Nanobody variants against a Limnohabitans surface-adhesin protein E-like domain-containing protein

Target sequence: MKKVTALLVCLLLQPLGHAAWVYFDDGHGSSDDYYESTITPQGKTTVVKTFSAFSIVNRLPLYDAKVKGKVSQLVKFGSEQSSYEFDCKEKTVQLKSRVFYADREGKLVIISYKNNDKVIENDNSDFAKQFQKKPIYSDQSRNLKLMALACK

Starting nanobody (both chains are numbered sequentially): QVQLQESGGGLVQAGGSLRLSCAASGRTISDYIMGWFRQAPGKEREFVATINRSGDSTYYTDSVKGRFTISRDNAKNTVYLQMNSLKPDDTAVYYCAAAGLEGGVVGNEELYNYWGQGTQVTVSS

A model of the two together, with the target as the first chain:
Amino acid sequence: MKKVTALLVCLLLQPLGHAAWVYFDDGHGSSDDYYESTITPQGKTTVVKTFSAFSIVNRLPLYDAKVKGKVSQLVKFGSEQSSYEFDCKEKTVQLKSRVFYADREGKLVIISYKNNDKVIENDNSDFAKQFQKKPIYSDQSRNLKLMALACK
Amino acid sequence: QVQLQESGGGLVQAGGSLRLSCAASGRTISDYIMGWFRQAPGKEREFVATINRSGDSTYYTDSVKGRFTISRDNAKNTVYLQMNSLKPDDTAVYYCAAAGLEGGVVGNEELYNYWGQGTQVTVSS
Repeated sequence: MKKVTALLVCLLLQPLGHAAWVYFDDGHGSSDDYYESTITPQGKTTVVKTFSAFSIVNRLPLYDAKVKGKVSQLVKFGSEQSSYEFDCKEKTVQLKSRVFYADREGKLVIISYKNNDKVIENDNSDFAKQFQKKPIYSDQSRNLKLMALACK
Repeated sequence: QVQLQESGGGLVQAGGSLRLSCAASGRTISDYIMGWFRQAPGKEREFVATINRSGDSTYYTDSVKGRFTISRDNAKNTVYLQMNSLKPDDTAVYYCAAAGLEGGVVGNEELYNYWGQGTQVTVSS
């Protein structure tokens, strides 16, 4: 009973709302990739959260608020967390939010973006365009894996 | 050129509430991403909360989520931090800061160019 009590206390204290990060192989060796194990539908769509820890140096351009398109500085980042919204009927994906971290463990926030932020209004920015709803094609292996998780 | 002045700090019992204000002058805050940071005695200054230029996106450090709310009133040139369910661990000097970046919300203090002088918050048991 006493040994079981310690184990039972650990089980009863599990966080409500979110489970652990689950590793998945996206087919490339430049990052360790995870999805959040608890996936909750939100009406007609389902959100999947991911976390990526990079083994290579990545740089993020930060833009000046006054001079449109001017890069104010480049900063190194080690990891990112993303929320993707999947429409299982239309087979589309939309990046809803992304957080960049300086470290690989996701503890030191640099900057965060959401799809309704006006700050990514750049016609040539591939990053800003990721926040648009897009169809998922058969050659998009990572998106197909994530859609399979979202649309069980 | 933007000058920031915090107010609203003080002594409060655990479980209580305070509302901090950050009044800006010299420039309109509508051009700035705004943030709150805090520094307890003997500790490094840490990120608390940030809000984008329009006020429609926010980000919080984990220890204050659900208890603190950052907001802005660009017409009054002021940023607020509503602090509820205060704990002794929230005791610190609270700083308002501004960043002239086009982007979402900013959690890294090195990206903030302008700082206020701070206001003391003390939470007693």

All structures and outcomes here come from computational prediction, and none has been tested by experiment.

Variant 1. D31E+L101A changes the binder's CDR1, where D31 grazes target A65, and its CDR3, where L101 rests against target L62. Predicted affinity falls far below that of the starting design, and the complex cannot be modelled with confidence. Alanine probably leaves L62 without a hydrophobic partner, although the longer acid at position 31 may share the blame.

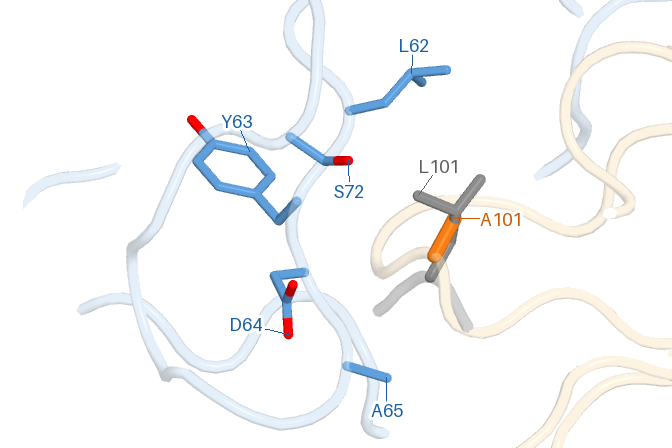
L101A on the starting pose, near target L62, Y63 and A65, with the old side chain in gray, the new one in orange and target residues in blue. These views use one predicted model apiece and draw its polar contacts as dashes; the description keeps to bonds found in a majority of the models.

Variant 2. N108S+L111E alters two CDR3 residues: N108 makes a backbone hydrogen bond with target I110, and L111 lies against target L62. The calculation strongly disfavors the pair and yields no reliable pose. Placing a carboxylate against leucine is the likelier cost, since serine could in principle keep a backbone bond.

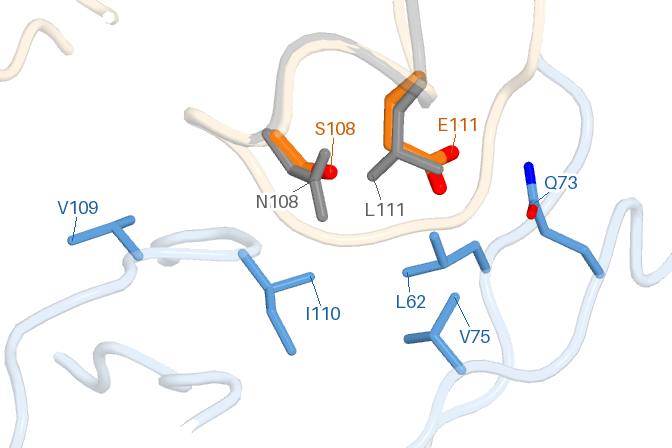
N108S+L111E on the starting pose, with target L62, V75 and I110.

Variant 3. R53G removes a CDR2 side chain that only brushes target A65. The variant is a poorer predicted binder, and its placement is uncertain. So light a contact does not explain the loss, though glycine might loosen the loop.

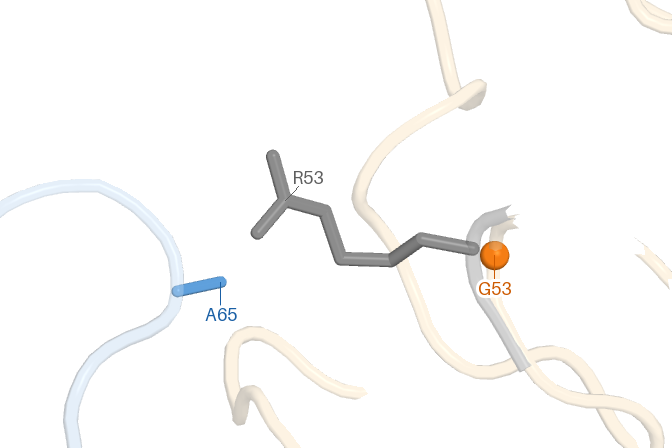
R53G beside target A65.

Variant 4. E102K reverses the charge of a CDR3 residue that lies against target Y63 and pairs with its backbone. Predicted affinity rises, making this the best design so far. K102 keeps both interactions and also reaches target V119 and N122. Binder G104 gains a backbone hydrogen bond to target D117, and binder D56 no longer sits close to that like charge. With target D123 nearby, lysine probably suits this site better than an acid does.

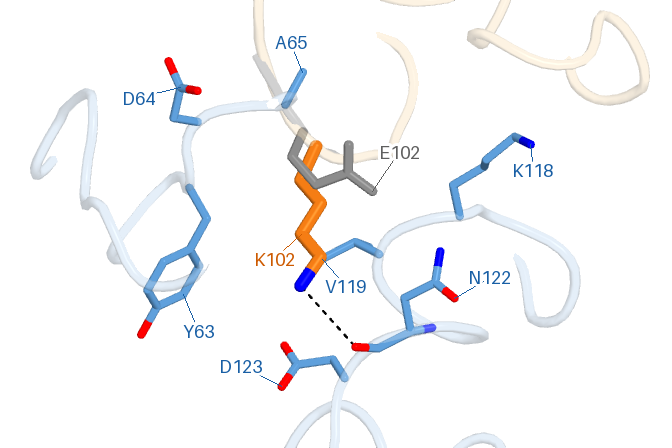
E102K among target Y63, V119, N122 and D123.

Variant 5. G100V adds a side chain to a CDR3 glycine whose backbone bonds to that of target A65. Predicted binding is essentially unchanged, and the swap is not kept. Valine loses the bond and only skims target residues Y63 to K66, while binder Y59 gains contact with target V99. These changes may offset each other.

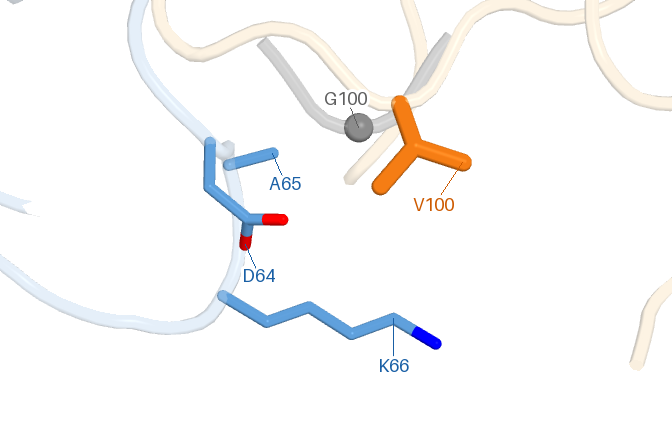
G100V next to target D64, A65 and K66.

Variant 6. G107Y+N108M changes neighbors in CDR3, with G107 bonded to the backbone of target I110 and N108 resting against the same residue. Predicted binding is improved, and both swaps join E102K in the best design so far. Y107 covers target V109 through S112 and hydrogen-bonds to S112, M108 lies on I110, and both bond to the I110 backbone. Fuller coverage of this largely hydrophobic strand plausibly outweighs the lost contact between binder Y59 and target V109, but neither swap can be credited alone.

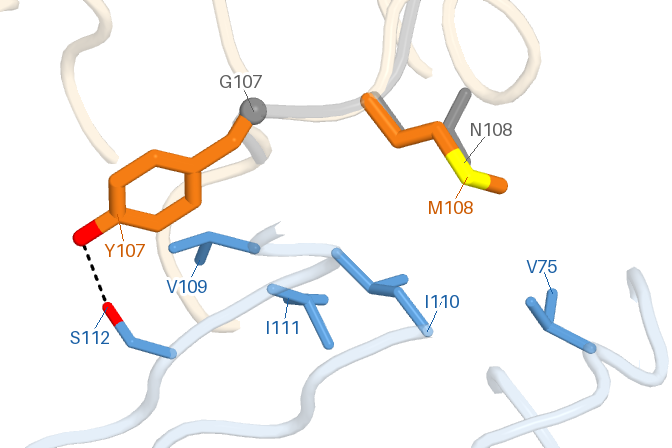
G107Y+N108M along target V109, I110, I111 and S112.

Variant 7. D56S replaces a CDR2 aspartate that, in the current model, hydrogen-bonds to the backbone of target K118 and sits near the like charge of target D117. Predicted affinity holds about level, so D56 stays. Serine makes no lasting contact, and relief from repulsion may balance the lost bond.

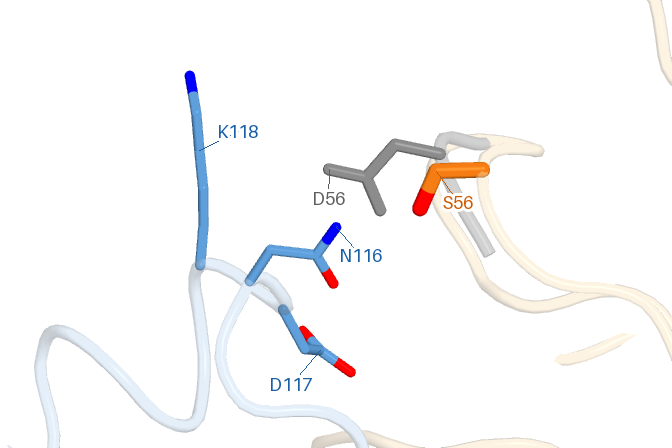
D56S near target N116, D117 and K118.

Variant 8. S57N+Y107N combines a swap in CDR2, where S57 grazes target K114, with one at the tyrosine spanning target V109 to S112. The result is a much poorer predicted binder with no dependable pose. A polar amide is probably ill suited to the valine and isoleucines beside position 107, though S57N may contribute.

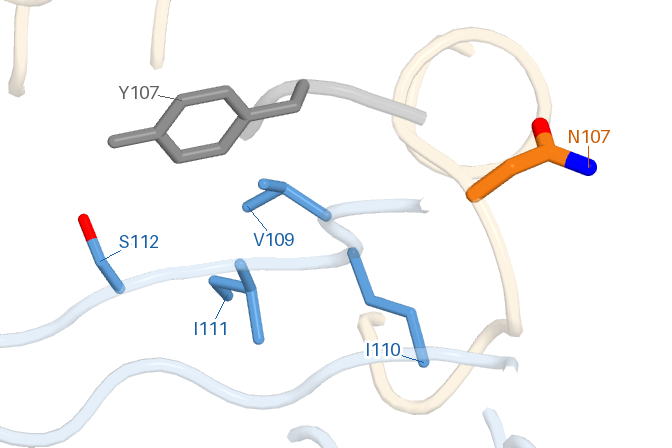
Y107N on the earlier design's pose, with target V109 to S112.

Variant 9. In N52H+K102S, the outgoing CDR2 asparagine hydrogen-bonds to target D117, and the outgoing lysine contacts target Y63 and now forms a salt bridge with target D123. Predicted affinity falls. H52 touches D117 and V119 without the hydrogen bond, and binder G104 also loses its bond to D117. S102 holds on to Y63 but cannot replace the salt bridge. Weaker pairing with the two target aspartates is a likely cause.

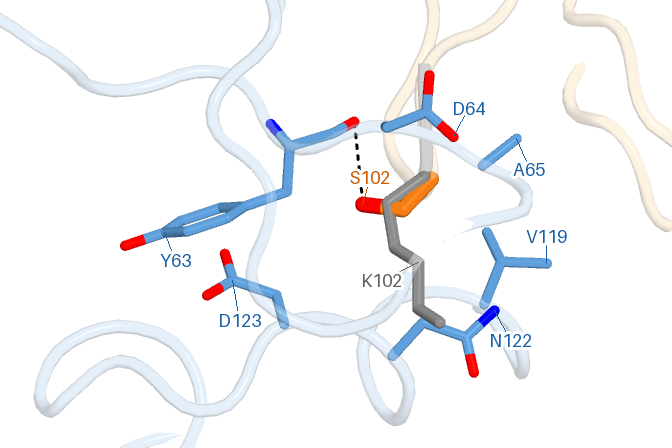
K102S with target Y63, V119 and D123.

Variant 10. R53Y+E110H replaces the CDR2 arginine, here resting on target A65 and V119, and a CDR3 glutamate that brushes target Q73. Predicted binding is sharply reduced. Y53 lies instead against target D117 and K118, bonding to the K118 backbone, while H110 finds no stable partner and binder M108 loses its backbone bond to target I110. Together with variant 3, this suggests that arginine is useful at position 53, perhaps because the nearby target surface carries acidic groups.

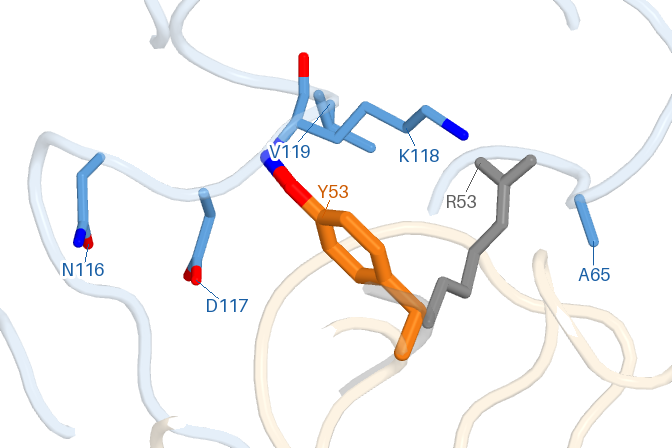
R53Y among target A65, D117, K118 and V119.

Variant 11. G100H+G104D replaces two CDR3 glycines whose backbones bond to target A65 and D117, respectively. The calculation shows no clear preference, and neither swap is retained. H100 keeps the A65 bond and adds one to target D64. D104 pairs with the backbone of target S112 and forms a salt bridge to target K114, which binder D56 and S57 also engage. However, K102 loses its packing against target D123, and Y107 against target I110 and I111, so the gains and losses seem to cancel.

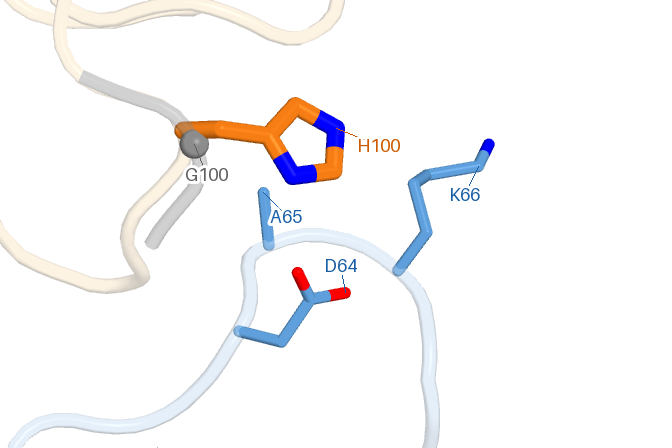
G100H beside target D64, A65 and K66.

Variant 12. Y107P+L111I changes the tyrosine that covers target V109 to S112, bonding to I110 and S112, and the leucine that meets target L62. This variant is a better predicted binder and becomes the best design so far. P107 contacts only V109, and the backbone bonds from positions 107 and 108 to target I110 are gone. Binder I111, however, nestles among target L62, Q73, V75 and I110, with a backbone hydrogen bond to Q73. Proline may set the loop so that isoleucine fits this patch, although the swaps are not tested separately.

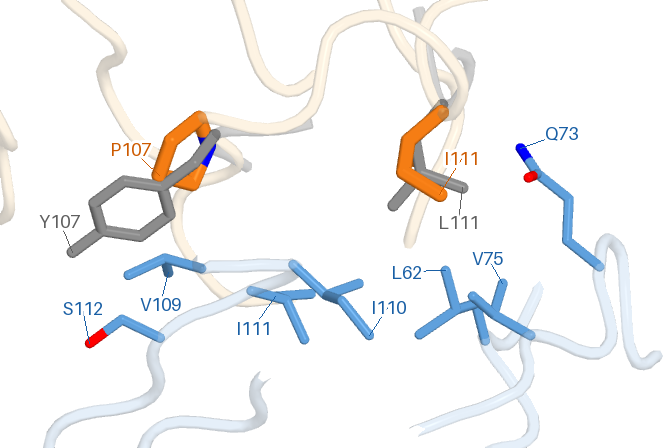
Y107P+L111I with target L62, Q73, V75, V109 and I110.

Variant 13. K102R+I111M alters the lysine that contacts target Y63, V119 and D123 and the isoleucine seated at target L62, Q73, V75 and I110. Predicted affinity drops steeply. The binder shifts to another pose, where R102 forms salt bridges with target D26, D33 and E80 but lies near the like charges of target R98 and R142. M111 meets target S30, F54 and I56. The original site may depend on side-chain shape as well as on charge and hydrophobicity.

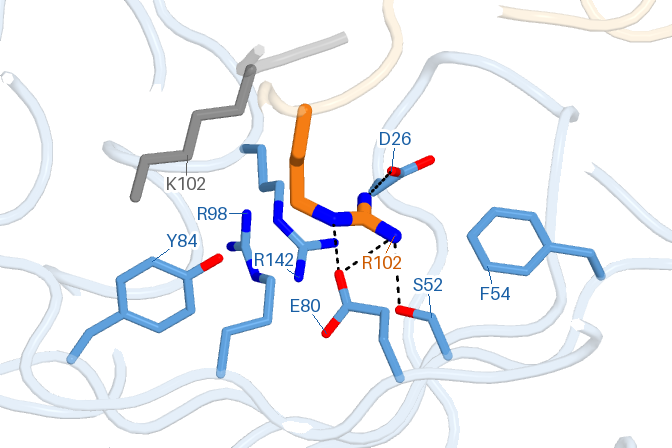
K102R, with the earlier binder laid onto the new pose, near target D26, E80, R98 and R142.

Variant 14. D56E+I111Y lengthens an aspartate that now only skims target N116 to K118 and replaces the isoleucine in the patch around target L62. The pair is strongly disfavored by the calculation. E56 grazes N116 alone. Y111 still meets target L62, Q73 and V75, but loses the I110 contact and the backbone bond to Q73. The ring may be too bulky to sit as isoleucine does, though an effect of D56E cannot be excluded.

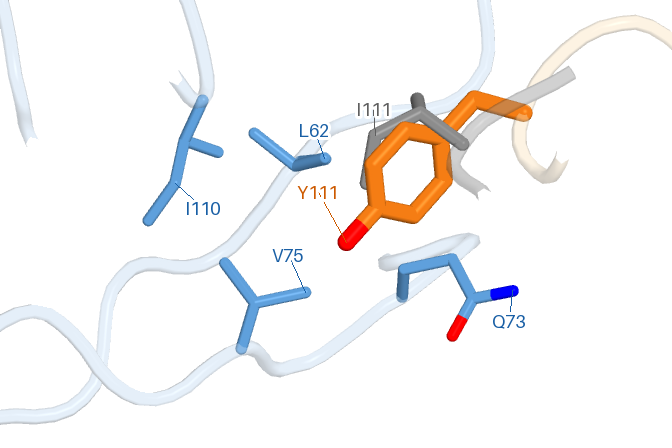
I111Y against target L62, Q73, V75 and I110.

Variant 15. I111L+N113D restores leucine at the position facing target L62, Q73, V75 and I110, and changes a CDR3 asparagine that brushes Q73. Predicted binding is greatly reduced. The pose moves, leaving L111 in faint contact with V75 and D113 with no steady partner, and binder G104 loses its bond to target D117. Leucine served in earlier designs, so either it fits poorly once P107 is present or the added negative charge is at fault.

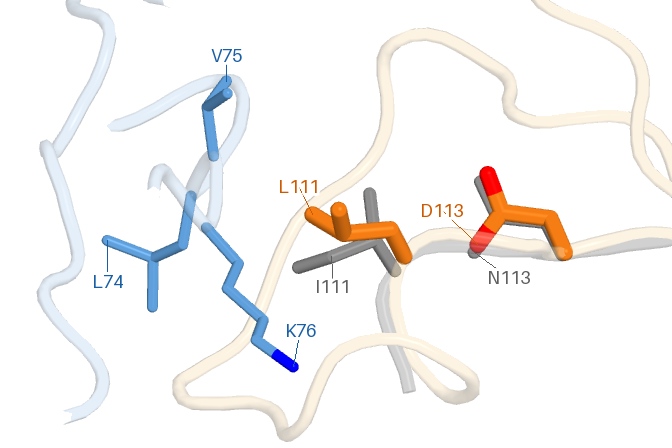
I111L+N113D, with the earlier binder laid onto the new pose, near target L74, V75 and K76.

Variant 16. D56S is tried again, now in the design carrying P107 and I111, where D56 lightly touches target N116, D117 and K118. Predicted affinity falls a long way, and no trustworthy pose emerges. The contacts do not account for this. Because the same swap is neutral in variant 7, its effect appears to depend on the rest of the binder.

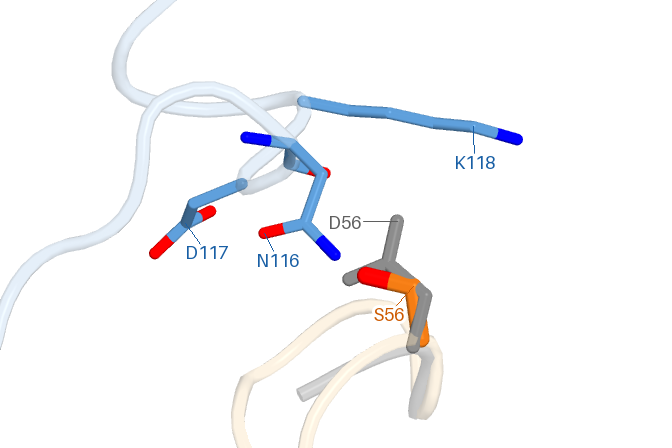
D56S on the earlier design's pose, near target N116, D117 and K118.

Variant 17. D31S+V106P removes a CDR1 aspartate that now forms a salt bridge with target K66 and a CDR3 valine that rests on target I111. The variant is a far poorer predicted binder and cannot be placed reliably. Serine gives up the charge pair, and proline may distort the segment running along the target strand, so either swap could be responsible.

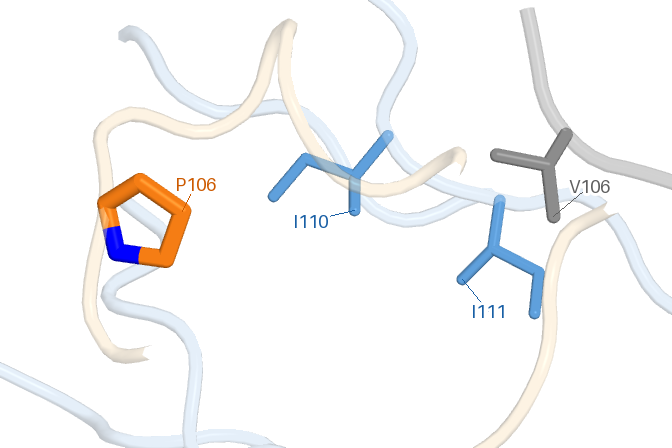
V106P on the earlier design's pose, beside target I110 and I111.

The best design overall is variant 12, which carries E102K+G107P+N108M+L111I relative to the start. It is a far better predicted binder than the starting nanobody, and its interface is modelled with confidence.

Final sequence: QVQLQESGGGLVQAGGSLRLSCAASGRTISDYIMGWFRQAPGKEREFVATINRSGDSTYYTDSVKGRFTISRDNAKNTVYLQMNSLKPDDTAVYYCAAAGLKGGVVPMEEIYNYWGQGTQVTVSS

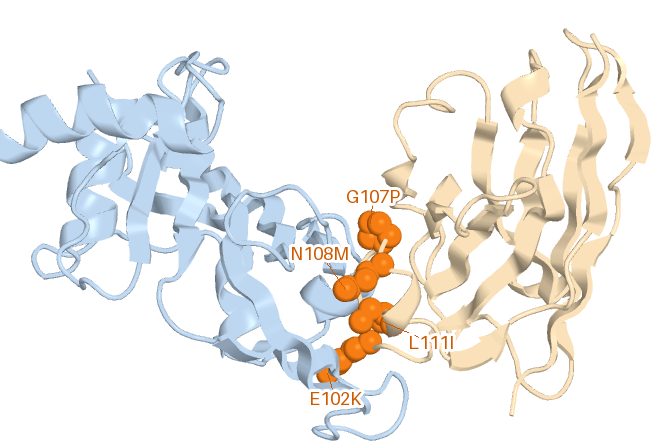
The whole final complex, with the target in pale blue, the binder in pale orange and side chains that differ from the start as orange spheres.

The predictions favor a binder whose CDR3 pairs with the target backbone, through G100 to A65, K102 to Y63 and V105 to S112, and covers the neighboring hydrophobic side chains. Binder L101 meets target L62, while binder V106, P107 and M108 meet target I111, V109 and I110, respectively. At binder position 111, isoleucine alongside P107 gives the best modelled fit to target L62, Q73, V75 and I110. Lysine is favored at position 102, near target D123, and this is the only gain traced to a single swap. Around this core, the calculations support keeping binder D31 opposite target K66, R53 against target V119, N52 near target D117, and D56. Binder positions 100 and 104 tolerate the side chains tried, without predicted benefit.

The predictions argue against alanine at binder position 101, asparagine at 107, proline at 106, and glutamate, methionine or tyrosine at 111. They also disfavor serine or arginine in place of K102. Each of these comes paired with another swap, so the individual warnings remain inferences.